Client: Which surface of the target does this nanobody cover?

Consultant: It covers one face of a helix and the neighbouring strand of a HicA family addiction module toxin from Cyanophyceae. All structures and outcomes here come from computed predictions, not from binding measurements.

Client: The target sequence is: MPKLPRISGSEAVKALGRMGFYLDRQTGSHAVLKKPLVNESEEPCGEVVCVVPLHRELKTGTLAGVLKQAQVNPEEFISNL

The starting nanobody, numbered sequentially rather than by an antibody scheme, is: QVQLQESGGGLVQPGGSLRLSCAASGFTEDDNLLYWVRQAPEKGLEWVSTIDLRNGLAYYADSVKGRFTVSRDNAKNTLYLQMNSLKPEDAAQYYCAKLDYGQDLLRYDYRGQGTQVTVSS

Folding the sequences together gives this model.
């Protein structure tokens, strides 16, 4: 795991948006994001869901958990900041 | 600045169809998502669909899947929401919107005045 920056929840949501995650809903101080998955035939085959706390600054452990839930490469995430 | 204006609403019977338009300008490459949301009386905003402007892929709430379709006309910077098989529960003010990525809260702050869809027998 590369060293993760201290960013806001909304900055994390924006970066995940560039990686194909959209805002499904917002529940209190949390954003539920989804990314549709496609199979080899380019047909929908499920989705990845992650939950981002909308804090002004995410602890790096919290951001790491979000990225694991999202099944996102941390280096690729950082390049989308 | 992002500017959005919705149009095409009206009164239809249950089972009818409408096509809403969203005139959109001021987008940047790094702000790729556009949302359709709706607001019924005494309710908050409800997510309807999202389109990724980079690749044209669209996503839909379960309540509208198979009935609503988002498309766009690249030459006119216009997005469309085709609504088929309309139900009374689809009646709402419809907005096309972008998120304001504020520090504390995600809001659909970039949107127009909306366009009213009424479904009645």
């Amino acid at each position: 795991m590369p060293k993760l920056p201290r960013i806001s929840g909304s900055e994390a949501v924006k970066a995940l948006g560039r990686m194909g995650f959209y805002l499904d809903r917002q529940t209190g101080s949390h954003a539920v994001l989804k990314k549709p998955l496609v199979n080899e035939s380019e047909e929908p085959c499920g989705e990845v869901v992650c939950v981002v706390p909308l804090h002004r600054e995410l602890k790096t452990g919290t951001l790491a958990g979000v990225l694991k839930q999202a099944q996102v490469n941390p280096e690729e995430f950082i390049s989308n900041l | 600045q992002v500017q959005l204006q919705e149009s095409g609403g009206g009164l239809v019977q249950p089972g009818g169809s409408l096509r809403l338009s969203c005139a959109a300008s001021g987008f940047t490459e790094d702000d790729n998502l556009l949302y359709w949301v709706r607001q019924a009386p005494e309710k908050g905003l409800e997510w309807v669909s999202t389109i990724d402007l980079r690749n044209g892929l669209a996503y839909y709430a379960d309540s509208v899947k198979g009935r609503f379709t988002v498309s766009r006309d690249n030459a006119k910077n216009t997005l469309y929401l085709q609504m088929n098989s309309l139900k009374p529960e689809d009646a709402a003010q419809y907005y096309c919107a972008k998120l304001d990525y504020g520090q504390d809260l995600l809001r659909y702050d970039y949107r127009g005045q909306g366009t009213q869809v009424t479904v009645s027998s």

In the binder's CDR3, Leu106 rests against target Ser10, Val13, Leu23 and Leu54, and its backbone hydrogen-bonds to Gln26. What does Leu106 to Trp do?

Consultant: It underperforms the start badly in silico. No reliable pose emerges, probably because the indole is too large for this hydrophobic patch.

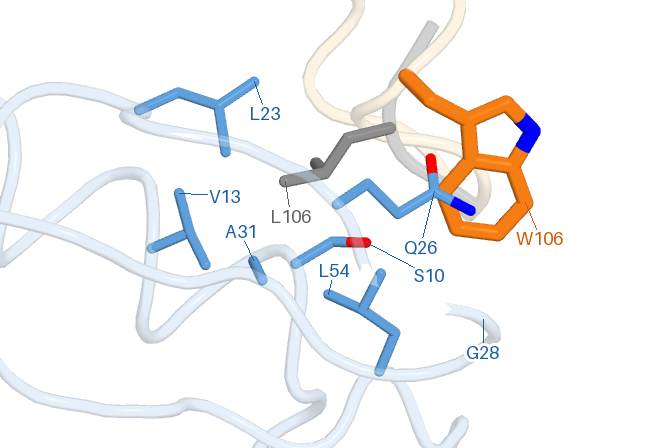
Leu106 to Trp near target Val13, Leu23, Gln26 and Leu54, with the old side chain gray, the new one orange and target residues blue. These views use one predicted model apiece and draw its polar contacts as dashes; some don't hold up in repeat predictions, and the text doesn't count them.

Client: Binder Tyr35 contacts target Leu23, and binder Arg54 contacts target Arg18, each hydrogen-bonding to its partner's backbone. What about Tyr35 to Val with Arg54 to Gly?

Consultant: This variant falls far below the start and cannot be placed confidently. Both changes strip away contacting atoms, so either could be responsible.

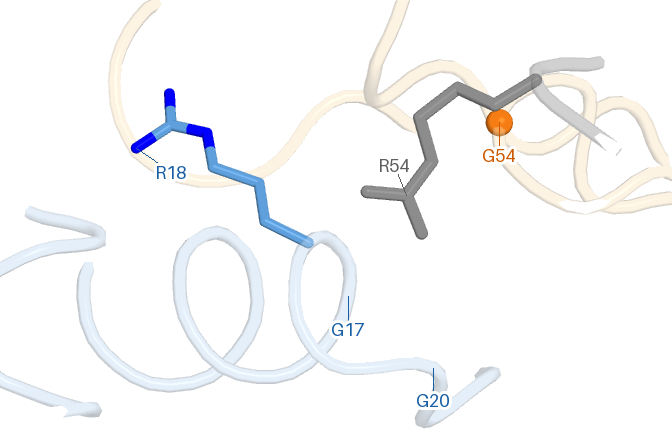
Arg54 to Gly, laid onto the earlier pose beside target Gly17, Arg18 and Gly20.

Client: And Leu57 to Asn with Leu105 to Thr? The first leucine has no stable contact, and the second lies against target Gln26.

Consultant: The pair outperforms the start by a wide margin and becomes the working design. Asn57 makes no lasting contact, Thr105 grazes target Gln26 and Leu54, and binder Tyr108 now meets target Leu23 and hydrogen-bonds to its backbone. Polar residues may suit these peripheral sites, though neither change can be credited alone.

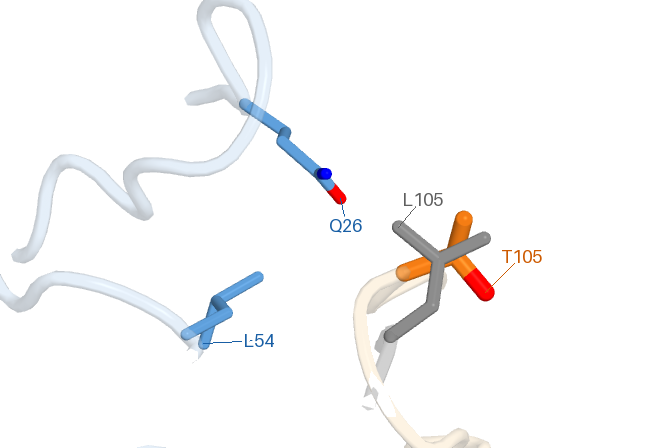
Leu105 to Thr beside target Gln26 and Leu54.

Client: Binder Asp52 just brushes target Arg18, as binder Arg107 does target Leu23. How does Asp52 to Phe with Arg107 to Lys fare?

Consultant: It underperforms the working design heavily. The binder shifts, setting Phe52 against target Gly20, Phe21 and Tyr22, while Lys107 has no steady partner. Other contacts form, but binder Leu33 and Tyr59 lose interactions with target Arg18, so the rearrangement may cost more than it gains.

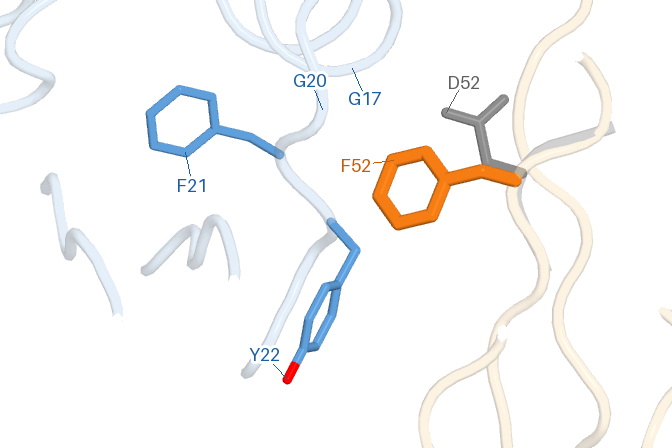
Asp52 to Phe near target Gly20, Phe21 and Tyr22, with the old binder laid onto the new pose.

Client: What about Leu99 to Arg with Tyr101 to Trp? The leucine touches target Leu23, and the tyrosine covers target Ser10, Val13 and Lys14.

Consultant: The predicted loss is large, and no dependable pose remains. A charge beside a hydrophobic residue, a larger ring against the helix, or both could explain it.

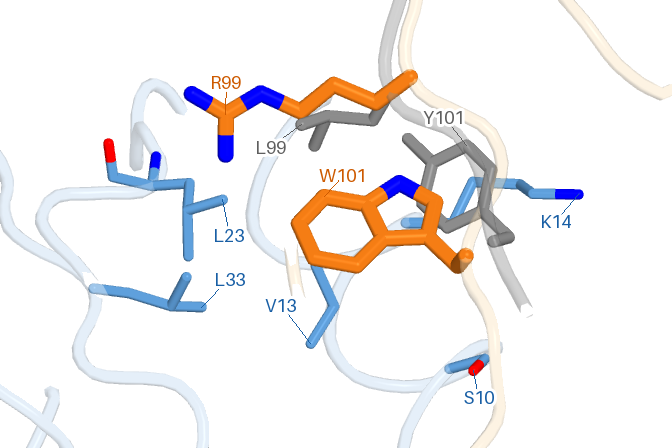
Leu99 to Arg and Tyr101 to Trp, laid onto the earlier pose near target Ser10, Val13, Lys14 and Leu23.

Client: Binder Arg54 sits against target Arg18, positive beside positive. Suppose we change Arg54 to Asp?

Consultant: The result is a tie, so the arginine stays. Asp54 forms a salt bridge with target Arg18, and binder Gln103 gains a hydrogen bond to target Arg56. Water may screen these charges enough that their pairing matters little.

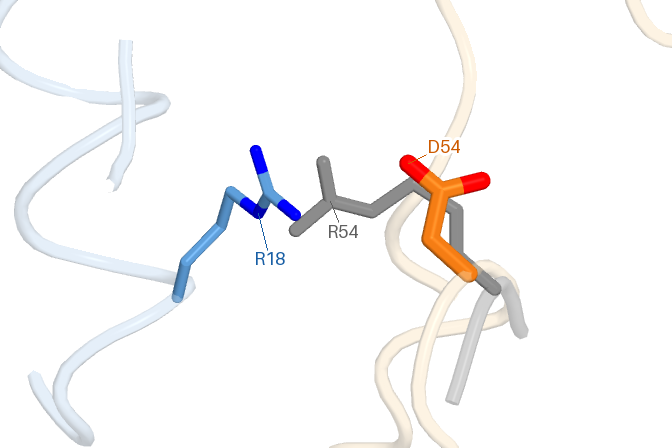
Arg54 to Asp beside target Arg18.

Client: And Asp52 to Asn, where the aspartate only skims target Arg18?

Consultant: It performs about the same and is not kept. Asn52 nestles against target Arg18 and hydrogen-bonds to its backbone, and binder Arg54 bonds to the backbone of target Leu81. However, binder Tyr59 loses its packing with target Arg18, and Tyr108 releases target Leu23, perhaps cancelling the gains.

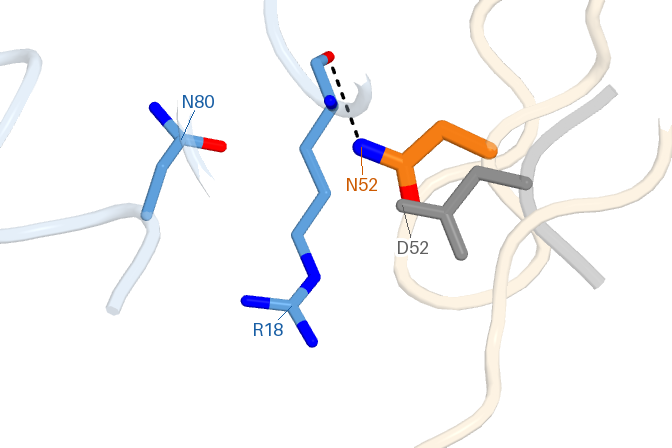
Asp52 to Asn near target Arg18 and Asn80.

Client: Binder Leu106 currently touches target Val13, Leu23 and Leu54, with its backbone bonded to Gln26. What happens with Leu106 to Val?

Consultant: Valine outperforms leucine in silico and joins the working design. It gives up target Val13 but keeps the other contacts. A compact, beta-branched side chain may fit more easily and steady the hydrogen-bonded backbone.

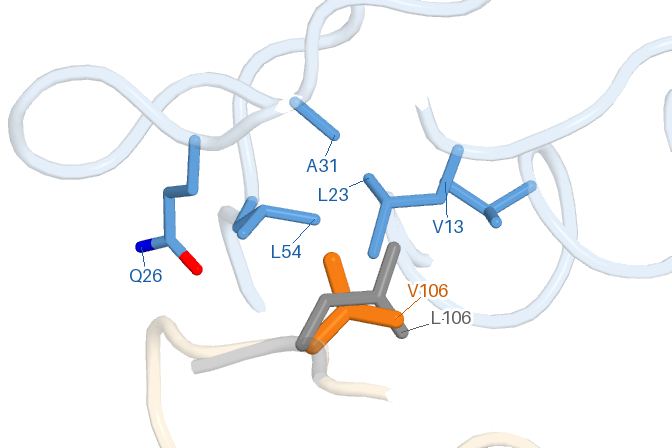
Leu106 to Val among target Val13, Leu23, Gln26 and Leu54.

Client: How about Asp52 to Tyr with Arg54 to Tyr? The aspartate grazes target Arg18, and the arginine holds a like charge near it.

Consultant: The variant draws level with the working design and is set aside. Tyr52 leans on target Arg18, while Tyr54 finds no consistent partner. An aromatic ring at binder position 52 can evidently be accommodated, at least in this pairing.

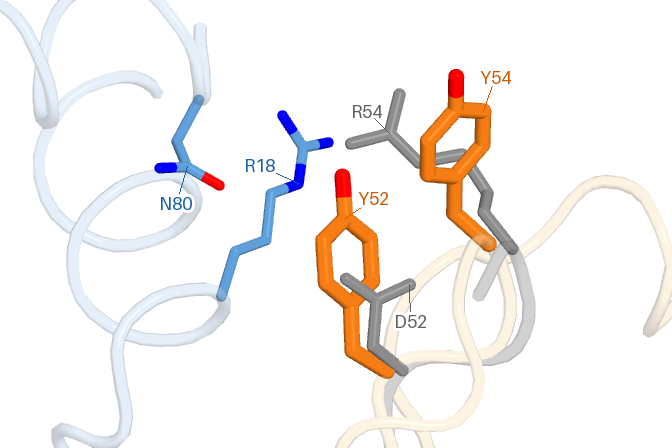
Asp52 to Tyr and Arg54 to Tyr near target Arg18 and Asn80.

Client: In CDR1, Leu33 lies over target Gly17 and Arg18. What does Leu33 to Ile give?

Consultant: It underperforms. Ile33 keeps both contacts and adds target Lys14, so the contacts alone do not explain the drop. Branching nearer the backbone may fit this site less well.

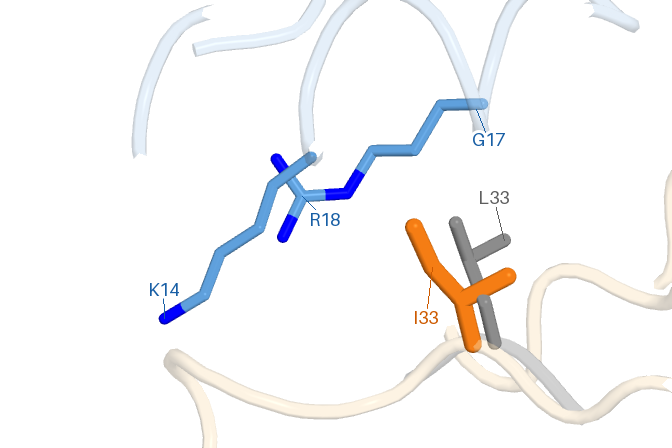
Leu33 to Ile against target Lys14, Gly17 and Arg18.

Client: Binder Asp30 forms a salt bridge with target Lys14, and its backbone bonds to Lys14 and Arg18. What if Asp30 to Glu accompanies Asp52 to Asn, at that light contact with target Arg18?

Consultant: There is no appreciable difference, and neither is carried forward. Glu30 only brushes its partners, while Asn52 again engages target Arg18 and binder Tyr59 loses its packing there. The exchanges may balance out.

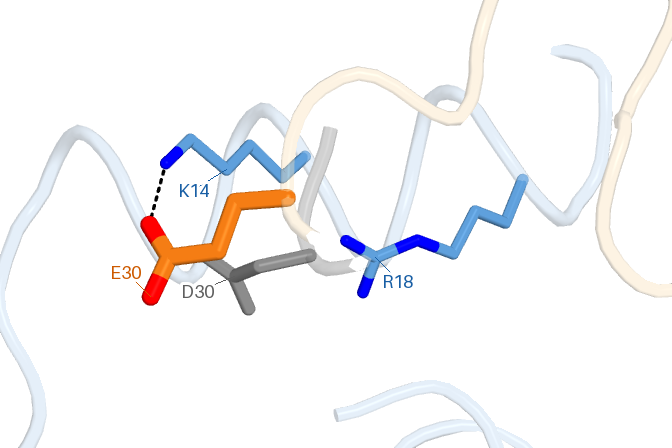
Asp30 to Glu beside target Lys14 and Arg18.

Client: And Thr105 to Gln, where the threonine hardly reaches target Gln26 and Leu54?

Consultant: The two are on a par, and threonine remains. Glutamine touches the same residues just as lightly, suggesting that either polar side chain serves.

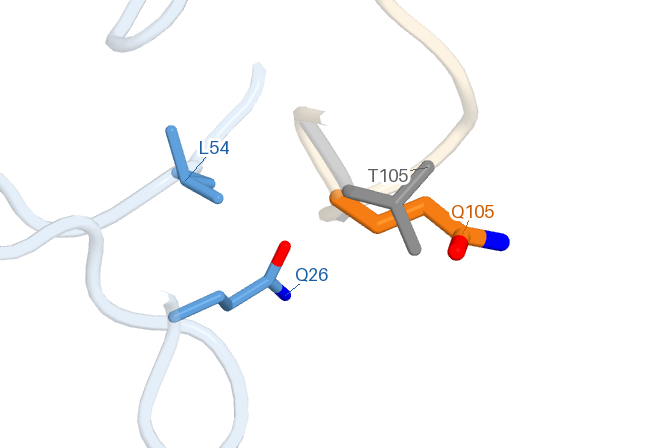
Thr105 to Gln beside target Gln26 and Leu54.

Client: What about Asp30 to Glu alone, given the aspartate's bonds to target Lys14 and Arg18?

Consultant: It roughly matches the working design, which stays as it is. Glu30 retains only the backbone hydrogen bond to target Arg18, so the salt bridge seems dispensable.

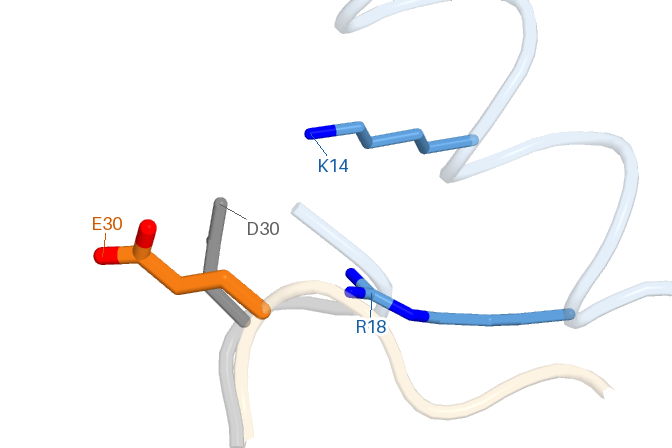
Asp30 to Glu as a single change, near target Lys14 and Arg18.

Client: Binder Leu99 rests on target Leu23. How does Leu99 to Phe compare?

Consultant: Phenylalanine underperforms in silico. It reaches target Val13 as well as Leu23, but binder Asp30 loses its backbone bond to target Arg18. The extra bulk may nudge CDR1 out of position.

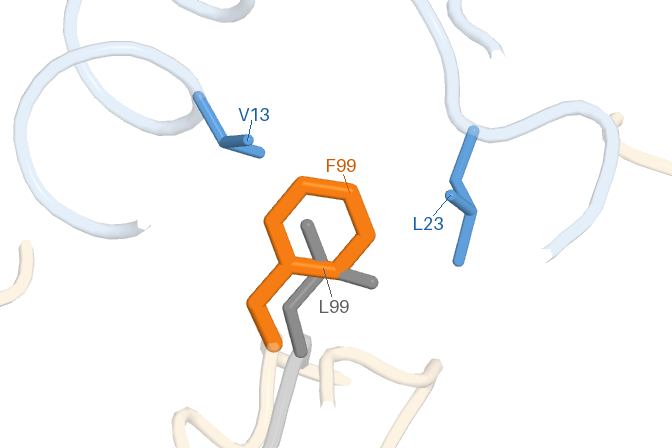
Leu99 to Phe against target Val13 and Leu23.

Client: Consider Arg54 to Tyr with Tyr108 to His. The arginine is near target Arg18, and Tyr108 contacts target Leu23 and bonds to its backbone.

Consultant: Together they underperform severely, leaving the pose uncertain. Tyr54 is tolerated in the earlier pairing, so suspicion falls on the shorter histidine, though no variant isolates it.

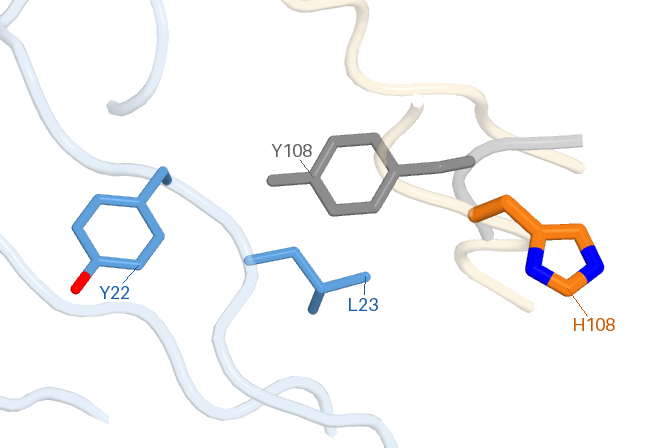
Tyr108 to His near target Tyr22 and Leu23.

Client: And Leu33 to Ala, at the contact with target Gly17 and Arg18?

Consultant: It trails the working design by a long way. Ala33 has no stable contact, and binder Asp30 loses its backbone bond to target Arg18. New contacts from binder Asp52 and Arg54 do not compensate. A methyl group is probably too short to fill the space over the target's glycine.

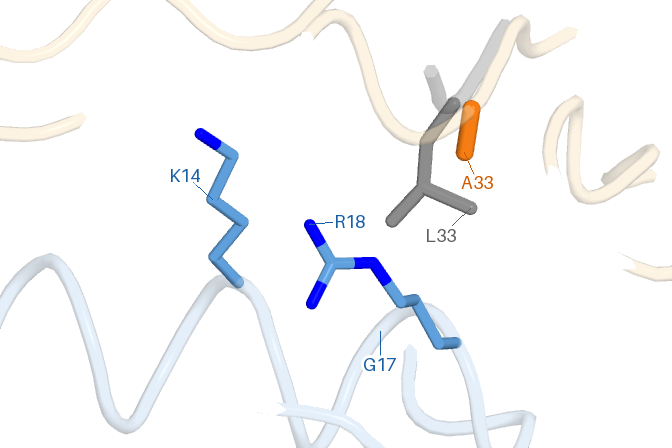
Leu33 to Ala near target Lys14, Gly17 and Arg18.

Client: Which design is best overall?

Consultant: The one carrying Leu57 to Asn, Leu105 to Thr and Leu106 to Val. It far outperforms the start in silico and has a confidently predicted interface. Its sequence is: QVQLQESGGGLVQPGGSLRLSCAASGFTEDDNLLYWVRQAPEKGLEWVSTIDLRNGNAYYADSVKGRFTVSRDNAKNTLYLQMNSLKPEDAAQYYCAKLDYGQDTVRYDYRGQGTQVTVSS

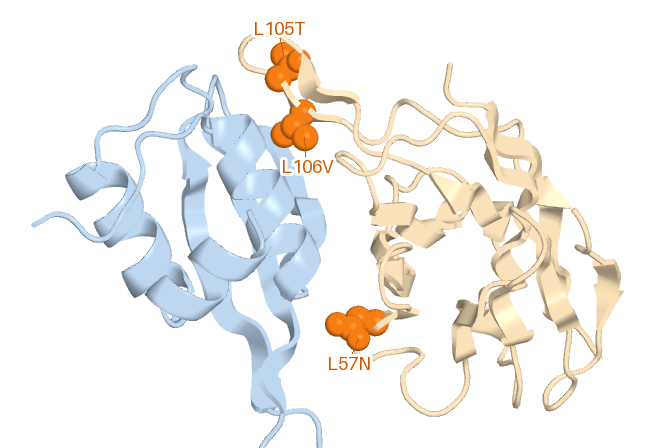
The final complex, with the target pale blue, the binder pale orange and side chains that differ from the start as orange spheres.

Client: So what does this target want from a binder?

Consultant: The predictions favor closely sized hydrophobic side chains. Binder Leu99, Val106 and Tyr108 gather around target Leu23, while the CDR3 backbone hydrogen-bonds to target Gln26. Along the helix, binder Leu33 covers target Gly17 and Arg18, flanked by the binder's aromatic Tyr101 and Tyr59. Framework Trp47 rests on target Tyr22 and Pro36.

They also favor the polar pair at binder positions 57 and 105, and show little preference among several substitutions at 30, 52 and 54. They argue against shrinking or rebranching Leu33 and against large rings at 99 or 106. Paired changes that replace Tyr35, Tyr101, Arg107 or Tyr108 also fare poorly, although the individual costs are unresolved. On this surface, predicted binding seems to depend more on fit than on added contacts.